User: The target is the C-terminal helix-turn-helix domain of a PucR protein from Actinomycetes, a fold best known for binding DNA. The binder is a nanobody of 124 residues.
Target sequence: MALVRHREGGIAGLVAPAEADAHARELLGPLGGSAPLTETLRTWLSLHGSWDRTAAALSVHRNTVRQRITRCATLLDADLDDPDVRMELWFALGRTDPPG
Starting nanobody: QVQLVESGGGLVQAGDSLTLSCAASGRTFSIKKVGWFRQHPGKEREFVASIVVRDGSTYYADSVKGRFTISRDDVKNMVYLQMNSLKPEDTAVYYCAAVFVEVDSNDPKDFGYWGQGTQVTVSS

Here is the predicted structure of the unmutated complex.
């Protein structure tokens, strides 16, 4: 059985682009455009909250990852262990940093 | 947002006991770890004790082990610090702090929400 690549248009295709962009900007605004915080948060989420794998991926010490993620949680006033919160942040991060 | 309010501080004599309370309000269900920290005049805040909400695990600074006990009342959203056998060296402002991510350290920099502090003074 071959994998079928989904067309672009999942949840992102169900949302008006301008409204999705505005929401992402509002949600992530408290990070102040910090590249270290944003990059670390995105990487940590993509690695399922793993401190060690995130540190390896970013080539920084585990303590640096921890300090950045706890700072993100405080700035965003967000429960980063909540799957619904992680989903919202992941979607928003894709709009400000569209990866391939 | 979480608000933390400490109470129970005061002036006591060496050897006395004192219980500090930390009342949490707001988004309390998001708290993953609560810690007590203290700050001596002119010094940085230092770790005293912490409790992990998920499994109730407790951690203590070496200087307070055997004398201090941290505990939590889930229903009341209260965290307590029972301080026994107090010493003049325990004189400090005590802070309650919380974080929304379960971290494996007790570094004050990892805690994002802080109370205003309560003064504990132990006279010799």
């Amino acid at each position: 059985m071959a994998l079928v690549r989904h067309r672009e248009g999942g949840i992102a295709g169900l949302v008006a682009p301008a409204e999705a962009d505005a929401h992402a900007r509002e949600l992530l605004g408290p990070l102040g455009g910090s590249a270290p915080l944003t990059e670390t948060l995105r990487t940590w989420l993509s690695l399922h909250g793993s401190w060690d794998r995130t540190a390896a991926a970013l080539s920084v010490h585990r303590n640096t990852v921890r300090q950045r993620i706890t700072r993100c949680a405080t700035l965003l006033d967000a429960d980063l262990d909540d799957p619904d919160v992680r989903m919202e942040l992941w979607f928003a991060l894709g709009r400000t940093d569209p990866p391939g | 947002q979480v608000q933390l309010v400490e109470s129970g501080g005061g002036l006591v004599q060496a050897g006395d006991s004192l219980t500090l309370s930390c009342a949490a309000s707001g988004r309390t269900f998001s708290i993953k770890k609560v810690g007590w920290f203290r700050q001596h005049p002119g010094k940085e805040r230092e770790f005293v004790a912490s409790i992990v909400v998920r499994d109730g695990s407790t951690y203590y600074a070496d200087s307070v082990k055997g004398r201090f006990t941290i505990s939590r009342d889930d229903v009341k959203n209260m965290v307590y610090l029972q301080m026994n056998s107090l010493k003049p060296e325990d004189t400090a402002v005590y802070y309650c702090a919380a974080v929304f991510v379960e971290v494996d350290s007790n570094d004050p920099k990892d805690f994002g929400y802080w109370g205003q502090g309560t003064q504990v003074t132990v006279s010799s």
What does the site look like, and how does the nanobody sit on it?

Expert: Everything here about structure and binding is calculated by models; nothing has been measured at the bench. Numbers simply count along each chain as shown, not along an antibody numbering scheme.

The target's site has two characters. Its helices offer W51, I69, T70, A73 and T74 alongside the basic residues R62 and R66. Next to them, a loop running from D77 to D81 carries three acids, D77, D79 and D81, with A78 and L80 between them.

The starting nanobody mirrors this pattern. In CDR1, R27 forms a salt bridge with target D77, and K32 forms one with D79. In CDR3, D104 pairs with target R62 and D110 with R66, while V99, F100, V101 and V103 supply the nonpolar contacts. S105 hydrogen-bonds to R66. At the edges, the backbone of Q1 and the side chain of Y113 both reach D77.

User: Start with V103 in CDR3, which lies against target W51 and R66. What does V103I do?

Expert: This variant is predicted to bind worse than the starting design, which stays the current lead. V103 fits against W51 and R66, but with isoleucine the model no longer settles on a reliable binding arrangement. The substitution adds only a little nonpolar bulk, so a likely reading is that space here is tight.

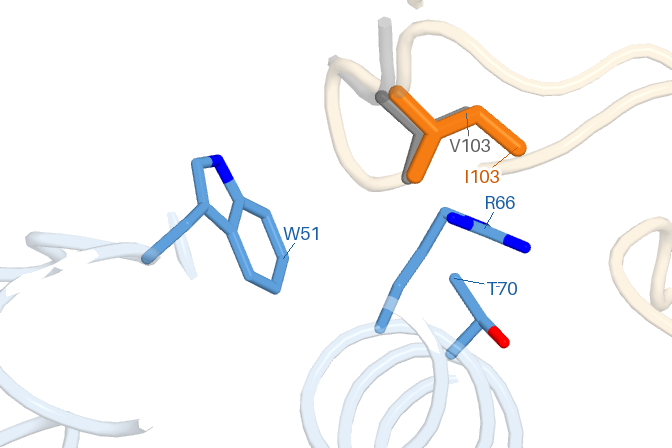
V103I beside target W51, R66 and T70, with the old side chain in gray, the new one in orange and the target's residues in blue. These views use one predicted model apiece and draw its polar contacts as dashes; only those that persist from model to model count as bonds in the text.

User: Next is F100, also in CDR3, which rests on target D77 and A78. How does F100W fare?

Expert: F100W is computed to be unfavorable, so the starting design remains the current lead. The phenylalanine's contacts with D77 and A78 have no dependable replacement, because the modelled complex becomes uncertain. Tryptophan is also aromatic but larger, and its extra size may be what this spot cannot take.

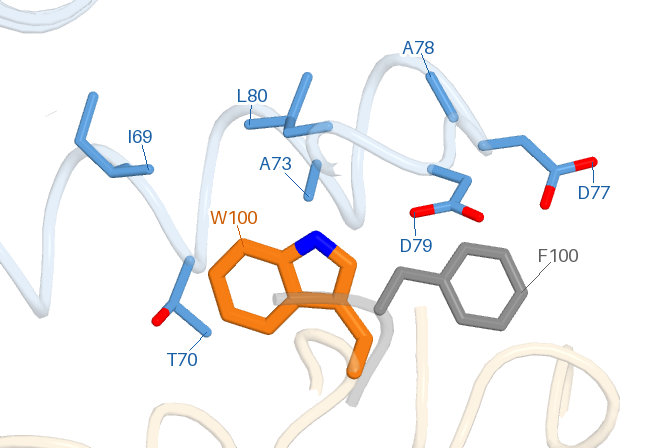
F100W near target I69, T70, A73 and the loop residues D77 to L80.

User: S105 sits in the middle of CDR3, next to target R66. What about S105E?

Expert: This one is predicted to boost binding by a large margin, and it becomes the current lead. The serine both hydrogen-bonds to R66 and lies against it. The glutamate keeps the packing but not the hydrogen bond. Its negative charge beside a positive arginine probably accounts for the gain, although the model shows no formal salt bridge between the two here.

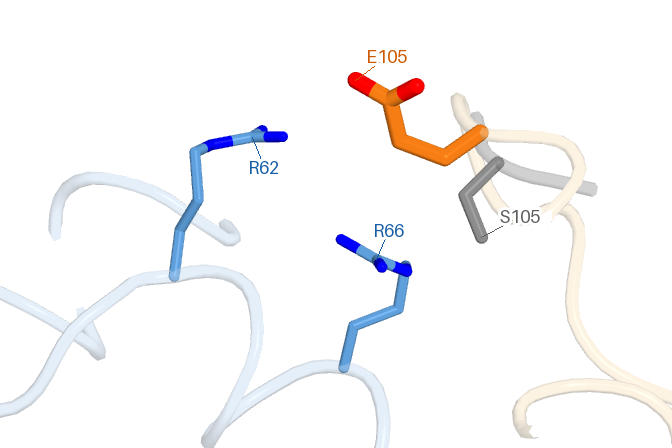
S105E next to the target's basic residues R62 and R66.

User: With E105 in place, go back to position 100 and try a smaller nonpolar residue. What happens with F100L?

Expert: The F100L variant is predicted to bind more weakly than the current lead, so F100 stays. Leucine still packs on target D77 and A78, as phenylalanine did, and nearby V101 exchanges a contact with W44 for one with I69. Since the local contacts survive, the loss may reflect the smaller surface of a side chain without an aromatic ring.

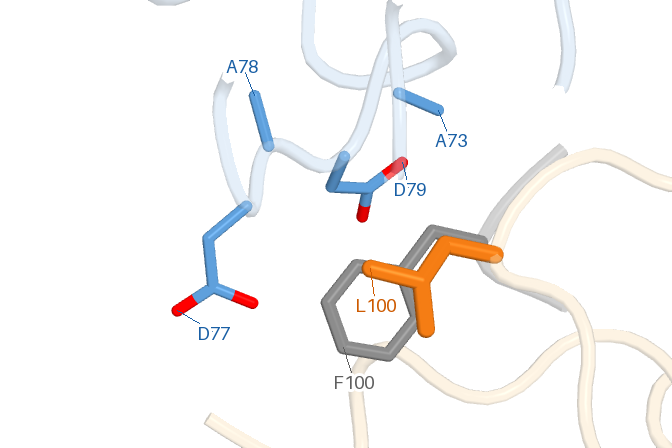
F100L against target A73, D77, A78 and D79.

User: K109, late in CDR3, lies at the margin of the interface near target Q67 and T70. What does K109N change?

Expert: Essentially nothing: K109N is computed to be neutral, and the current lead is kept. Lysine makes only glancing contact with Q67 and T70, and asparagine does the same. Losing the positive charge appears to matter little at this spot.

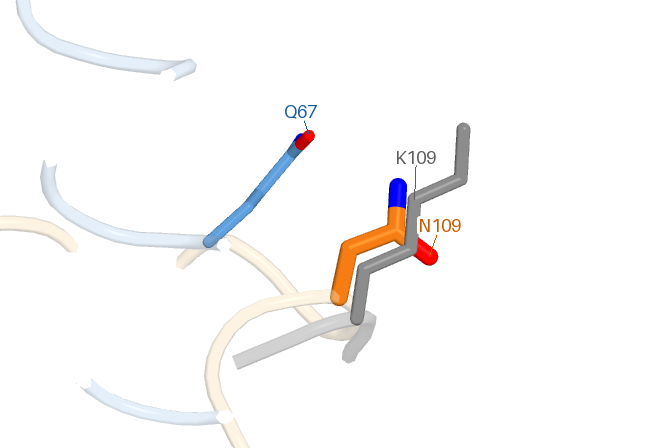
K109N at the edge of the interface, near target Q67.

User: Position 105 now holds glutamate against R66. Would an aromatic residue serve there, as in E105Y?

Expert: E105Y is predicted to diminish binding, and the current lead keeps its glutamate. Tyrosine still packs on R66, but it brings no negative charge to the arginine, which is the likeliest reason for the drop. Other contacts shift too: V101 gives up W44 and T70 and gains I69, and the backbone hydrogen bond from E102 to target D81 disappears.

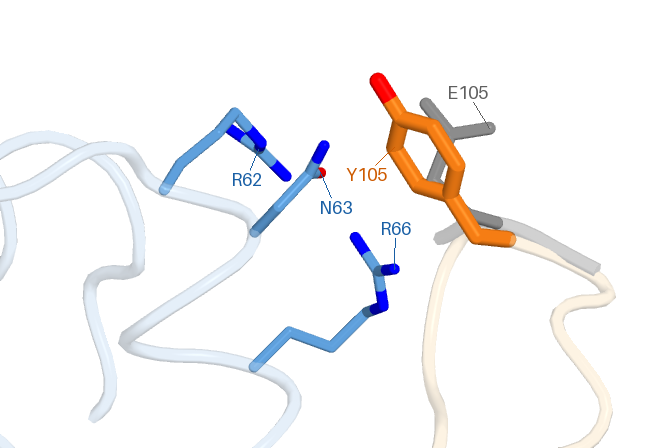
E105Y beside target R62, N63 and R66.

User: D110, near the end of CDR3, forms a salt bridge with target R66. What does D110R do?

Expert: It is computed to be strongly unfavorable, so D110 stays in the current lead. The aspartate packs on R66 as well as pairing with it; with arginine in its place, the model finds no trustworthy way to dock the nanobody. The substitution sets a positive charge against a positive charge, so repulsion is the natural inference.

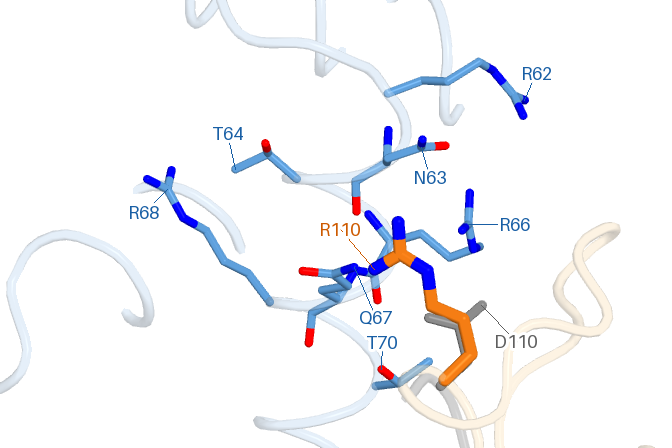
D110R laid onto the earlier design's pose, around target R62 to T64, R66 to R68, and T70.

User: D104 is the CDR3 acid that pairs with target R62. What about D104Y?

Expert: The tyrosine variant is predicted to bind worse, and the current lead is unchanged. The salt bridge with R62 goes, and the new side chain finds no steady partner on the target. E105 does form a salt bridge with R66, while V101 loses W44. The missing charge is one candidate cause and the bulk of tyrosine is another; this variant cannot separate them.

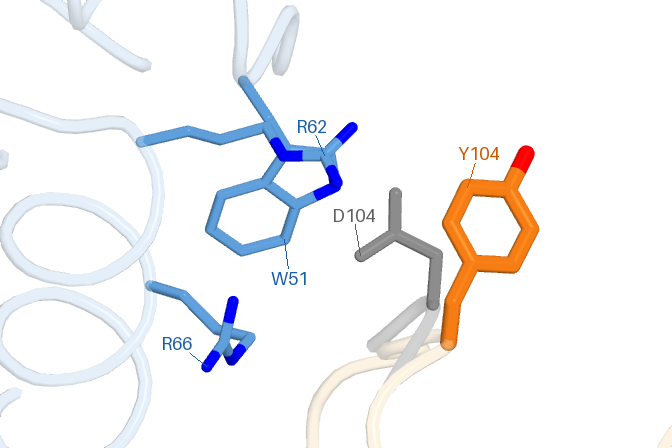
D104Y near target W51, R62 and R66.

User: Then try a smaller, uncharged residue at the same place. How does D104Q compare with the current lead?

Expert: D104Q is predicted to bind about as well as the lead, so it is not carried forward. Glutamine also loses the salt bridge with R62 and also has no steady contact of its own. As with tyrosine, E105 now pairs with R66. V101 trades W44 for I69, and E102 loses its backbone hydrogen bond to D81. Since both variants give up the pairing with R62 but only tyrosine costs binding, size looks like the bigger problem at 104.

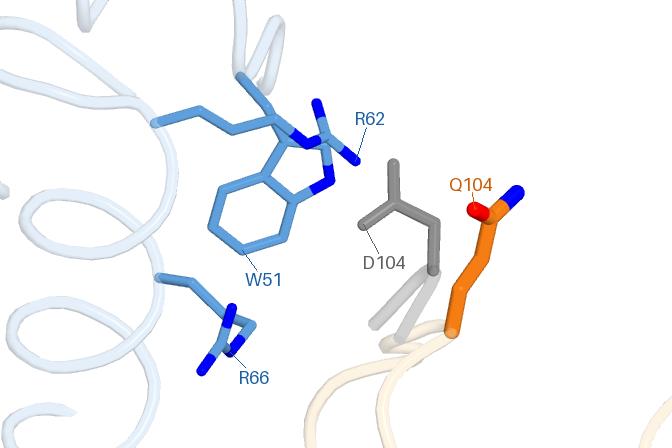
D104Q near target W51, R62 and R66.

User: Back at position 100, what if the side chain is cut down to a methyl group, as in F100A?

Expert: F100A is predicted to bind far more weakly, and the current lead keeps F100. The ring's contacts with target D77 and A78 are no longer modelled with any confidence. Alanine is probably too small to fill the space. Together with the tryptophan and leucine variants, this suggests that phenylalanine's size suits the spot.

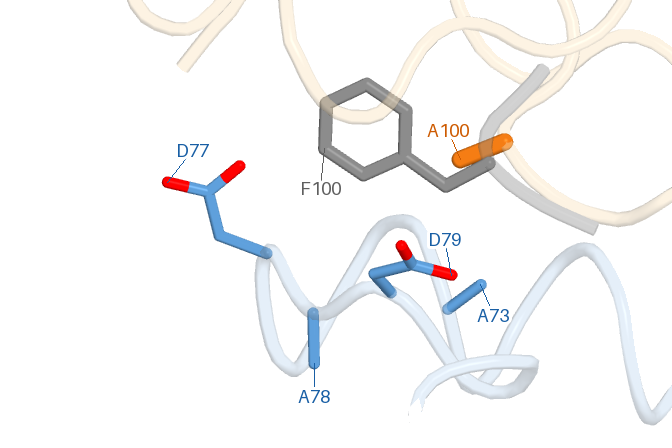
F100A near target A73, D77, A78 and D79.

User: G112, close to the end of CDR3, has no side chain and just brushes target T74. What does G112Y do?

Expert: The prediction is heavily unfavorable, and G112 remains in the current lead. Glycine contributes almost no contact of its own, yet with tyrosine the modelled binding arrangement is no longer reliable. A large side chain may simply have no room here.

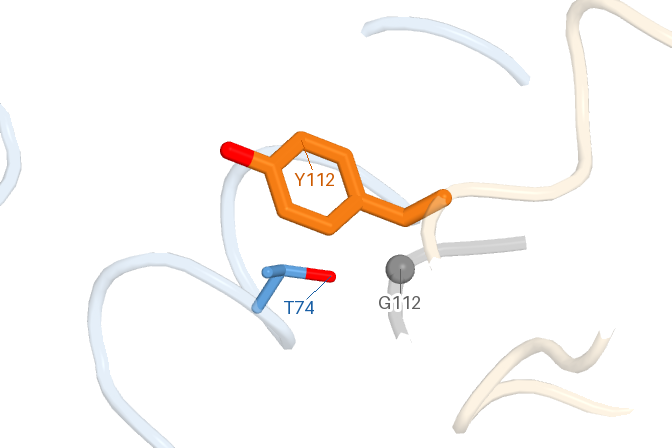
G112Y beside target T74.

User: K109 tolerates asparagine. Does it also tolerate a reversed charge, as in K109E?

Expert: Less well: K109E is computed to be unfavorable, so K109 stays. The glutamate does gain a hydrogen bond to target Q67, which lysine only grazes. Meanwhile V101 loses its packing on W44 and T70, contacts that the asparagine variant leaves alone. That lost nonpolar packing may outweigh the new polar contact.

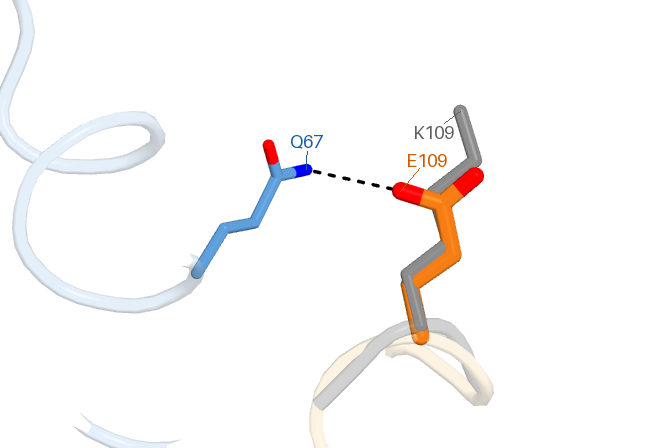
K109E reaching target Q67.

User: Now CDR1. F29 lies near target D79 without really engaging it. What about F29S?

Expert: F29S is predicted to bind better, and it becomes the current lead, now carrying S29 and E105. The contacts do not explain why: phenylalanine and serine both make only faint contact with D79, and nothing else at the interface is seen to change.

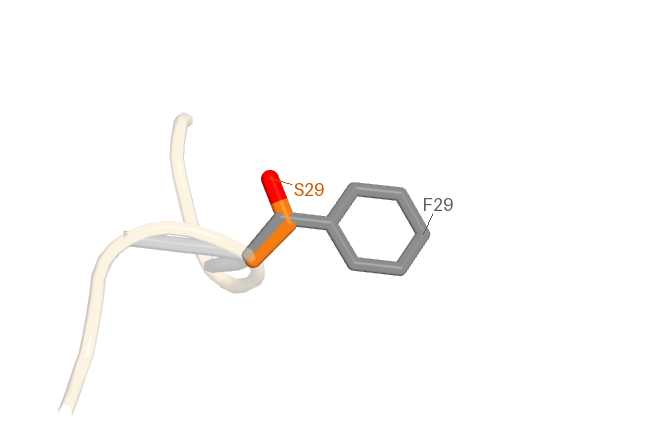
F29S in CDR1, with no target residue close enough to be drawn.

User: Its neighbor S30 also just grazes D79. What does S30L do in the current lead?

Expert: S30L is computed to be favorable, so it is carried forward together with S29 and E105. Where serine has little contact, leucine packs on target D77, A78 and D79. Its larger nonpolar surface probably helps, most plausibly against A78. The surroundings adjust as well: K32 adds a salt bridge with D81, F100 moves from D77 and A78 to A73, and V101 exchanges W44 for I69.

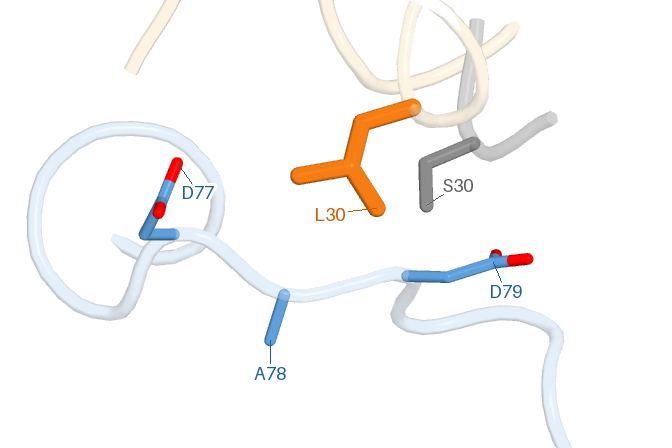
S30L packing on target D77, A78 and D79.

User: V101 in CDR3 now packs on target W51, I69 and T70. What happens with V101H?

Expert: V101H is predicted to diminish binding severely, and the current lead keeps its valine. None of those three contacts can be relied on once histidine is there, because the model loses confidence in the whole arrangement. A polar ring is likely a poor match for a largely nonpolar spot.

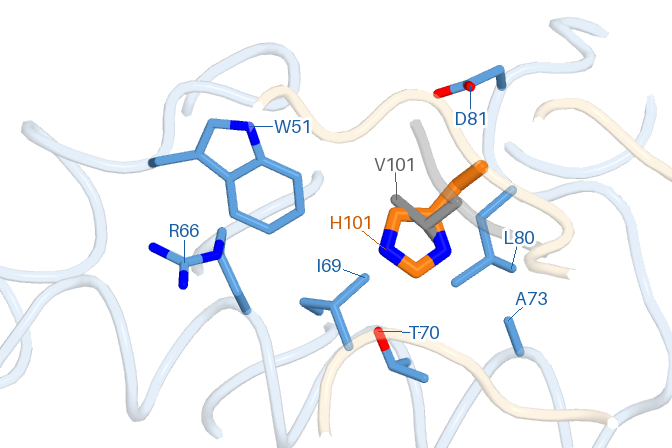
V101H among target W51, R66, I69, T70, A73, L80 and D81.

User: Isoleucine at 103 adds bulk. What about removing it, with V103A?

Expert: That variant is predicted to bind much worse than the current lead, so V103 stays. The valine's packing on W51 and R66 has no confident counterpart with alanine, which probably leaves the space underfilled. With isoleucine also unfavorable, valine appears to be close to the right size.

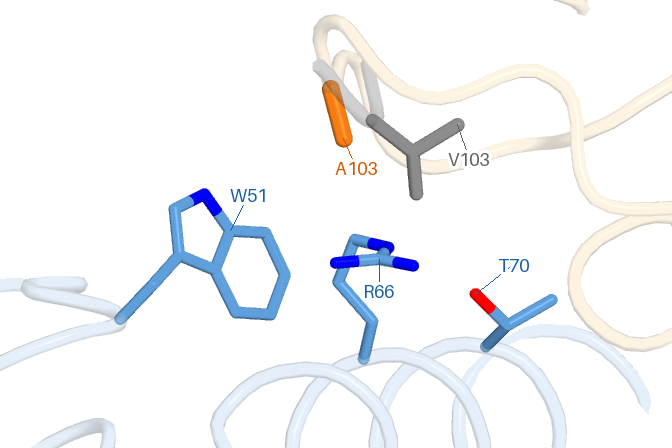
V103A beside target W51, R66 and T70.

User: K32 in CDR1 now forms salt bridges with both D79 and D81. What does K32N do?

Expert: It is computed to be highly unfavorable, and the current lead is unchanged. Asparagine is polar but uncharged, so it cannot form either salt bridge, and the modelled complex loses its definition. Losing a positive charge that faces two acids is the likely cause.

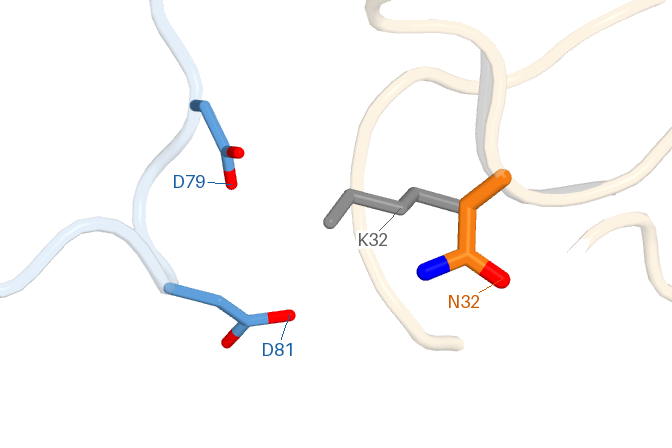
K32N laid onto the earlier design's pose, facing target D79 and D81.

User: Which design comes out on top, and how does it differ from the start?

Expert: The best design is the lead carrying F29S, S30L and S105E, and it is predicted to bind far more tightly than the starting nanobody.
Final nanobody: QVQLVESGGGLVQAGDSLTLSCAASGRTSLIKKVGWFRQHPGKEREFVASIVVRDGSTYYADSVKGRFTISRDDVKNMVYLQMNSLKPEDTAVYYCAAVFVEVDENDPKDFGYWGQGTQVTVSS

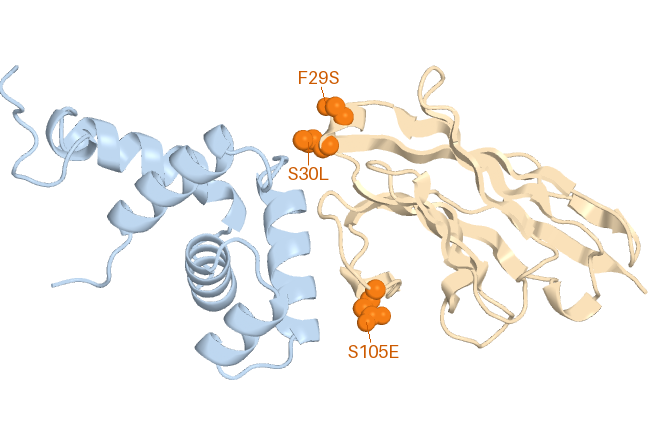
The whole final complex, with the target in pale blue, the nanobody in pale orange, and the changed side chains F29S, S30L and S105E as orange spheres.

User: So what does this target want from a binder?

Expert: The predictions favor matching charge on two sides, with a closely fitted nonpolar strip between them.

Facing the target's R62 and R66, they favor acids in CDR3. Glutamate at 105 outperforms both serine and tyrosine, and aspartate at 110 should not become arginine. Position 104 is more forgiving: glutamine does as well as aspartate, but tyrosine does not.

Facing the loop acids D77, D79 and D81, they favor positive charge from CDR1. K32 matters greatly, at least when compared with asparagine. R27 makes a salt bridge with D77, but it is never varied, so its importance is untested.

Between these sides, the favored residues are nonpolar and of a definite size: valine at 103 rather than alanine or isoleucine, phenylalanine at 100 rather than alanine, leucine or tryptophan, and valine rather than histidine at 101. Leucine at 30 extends this surface over A78.

What to avoid is positive charge against R66 at 110, bulk at 112, and a negative charge at 109, where asparagine is harmless. Serine at 29 is favored too, but for no reason the contacts reveal, so it is safer to treat it as an observation than as a rule.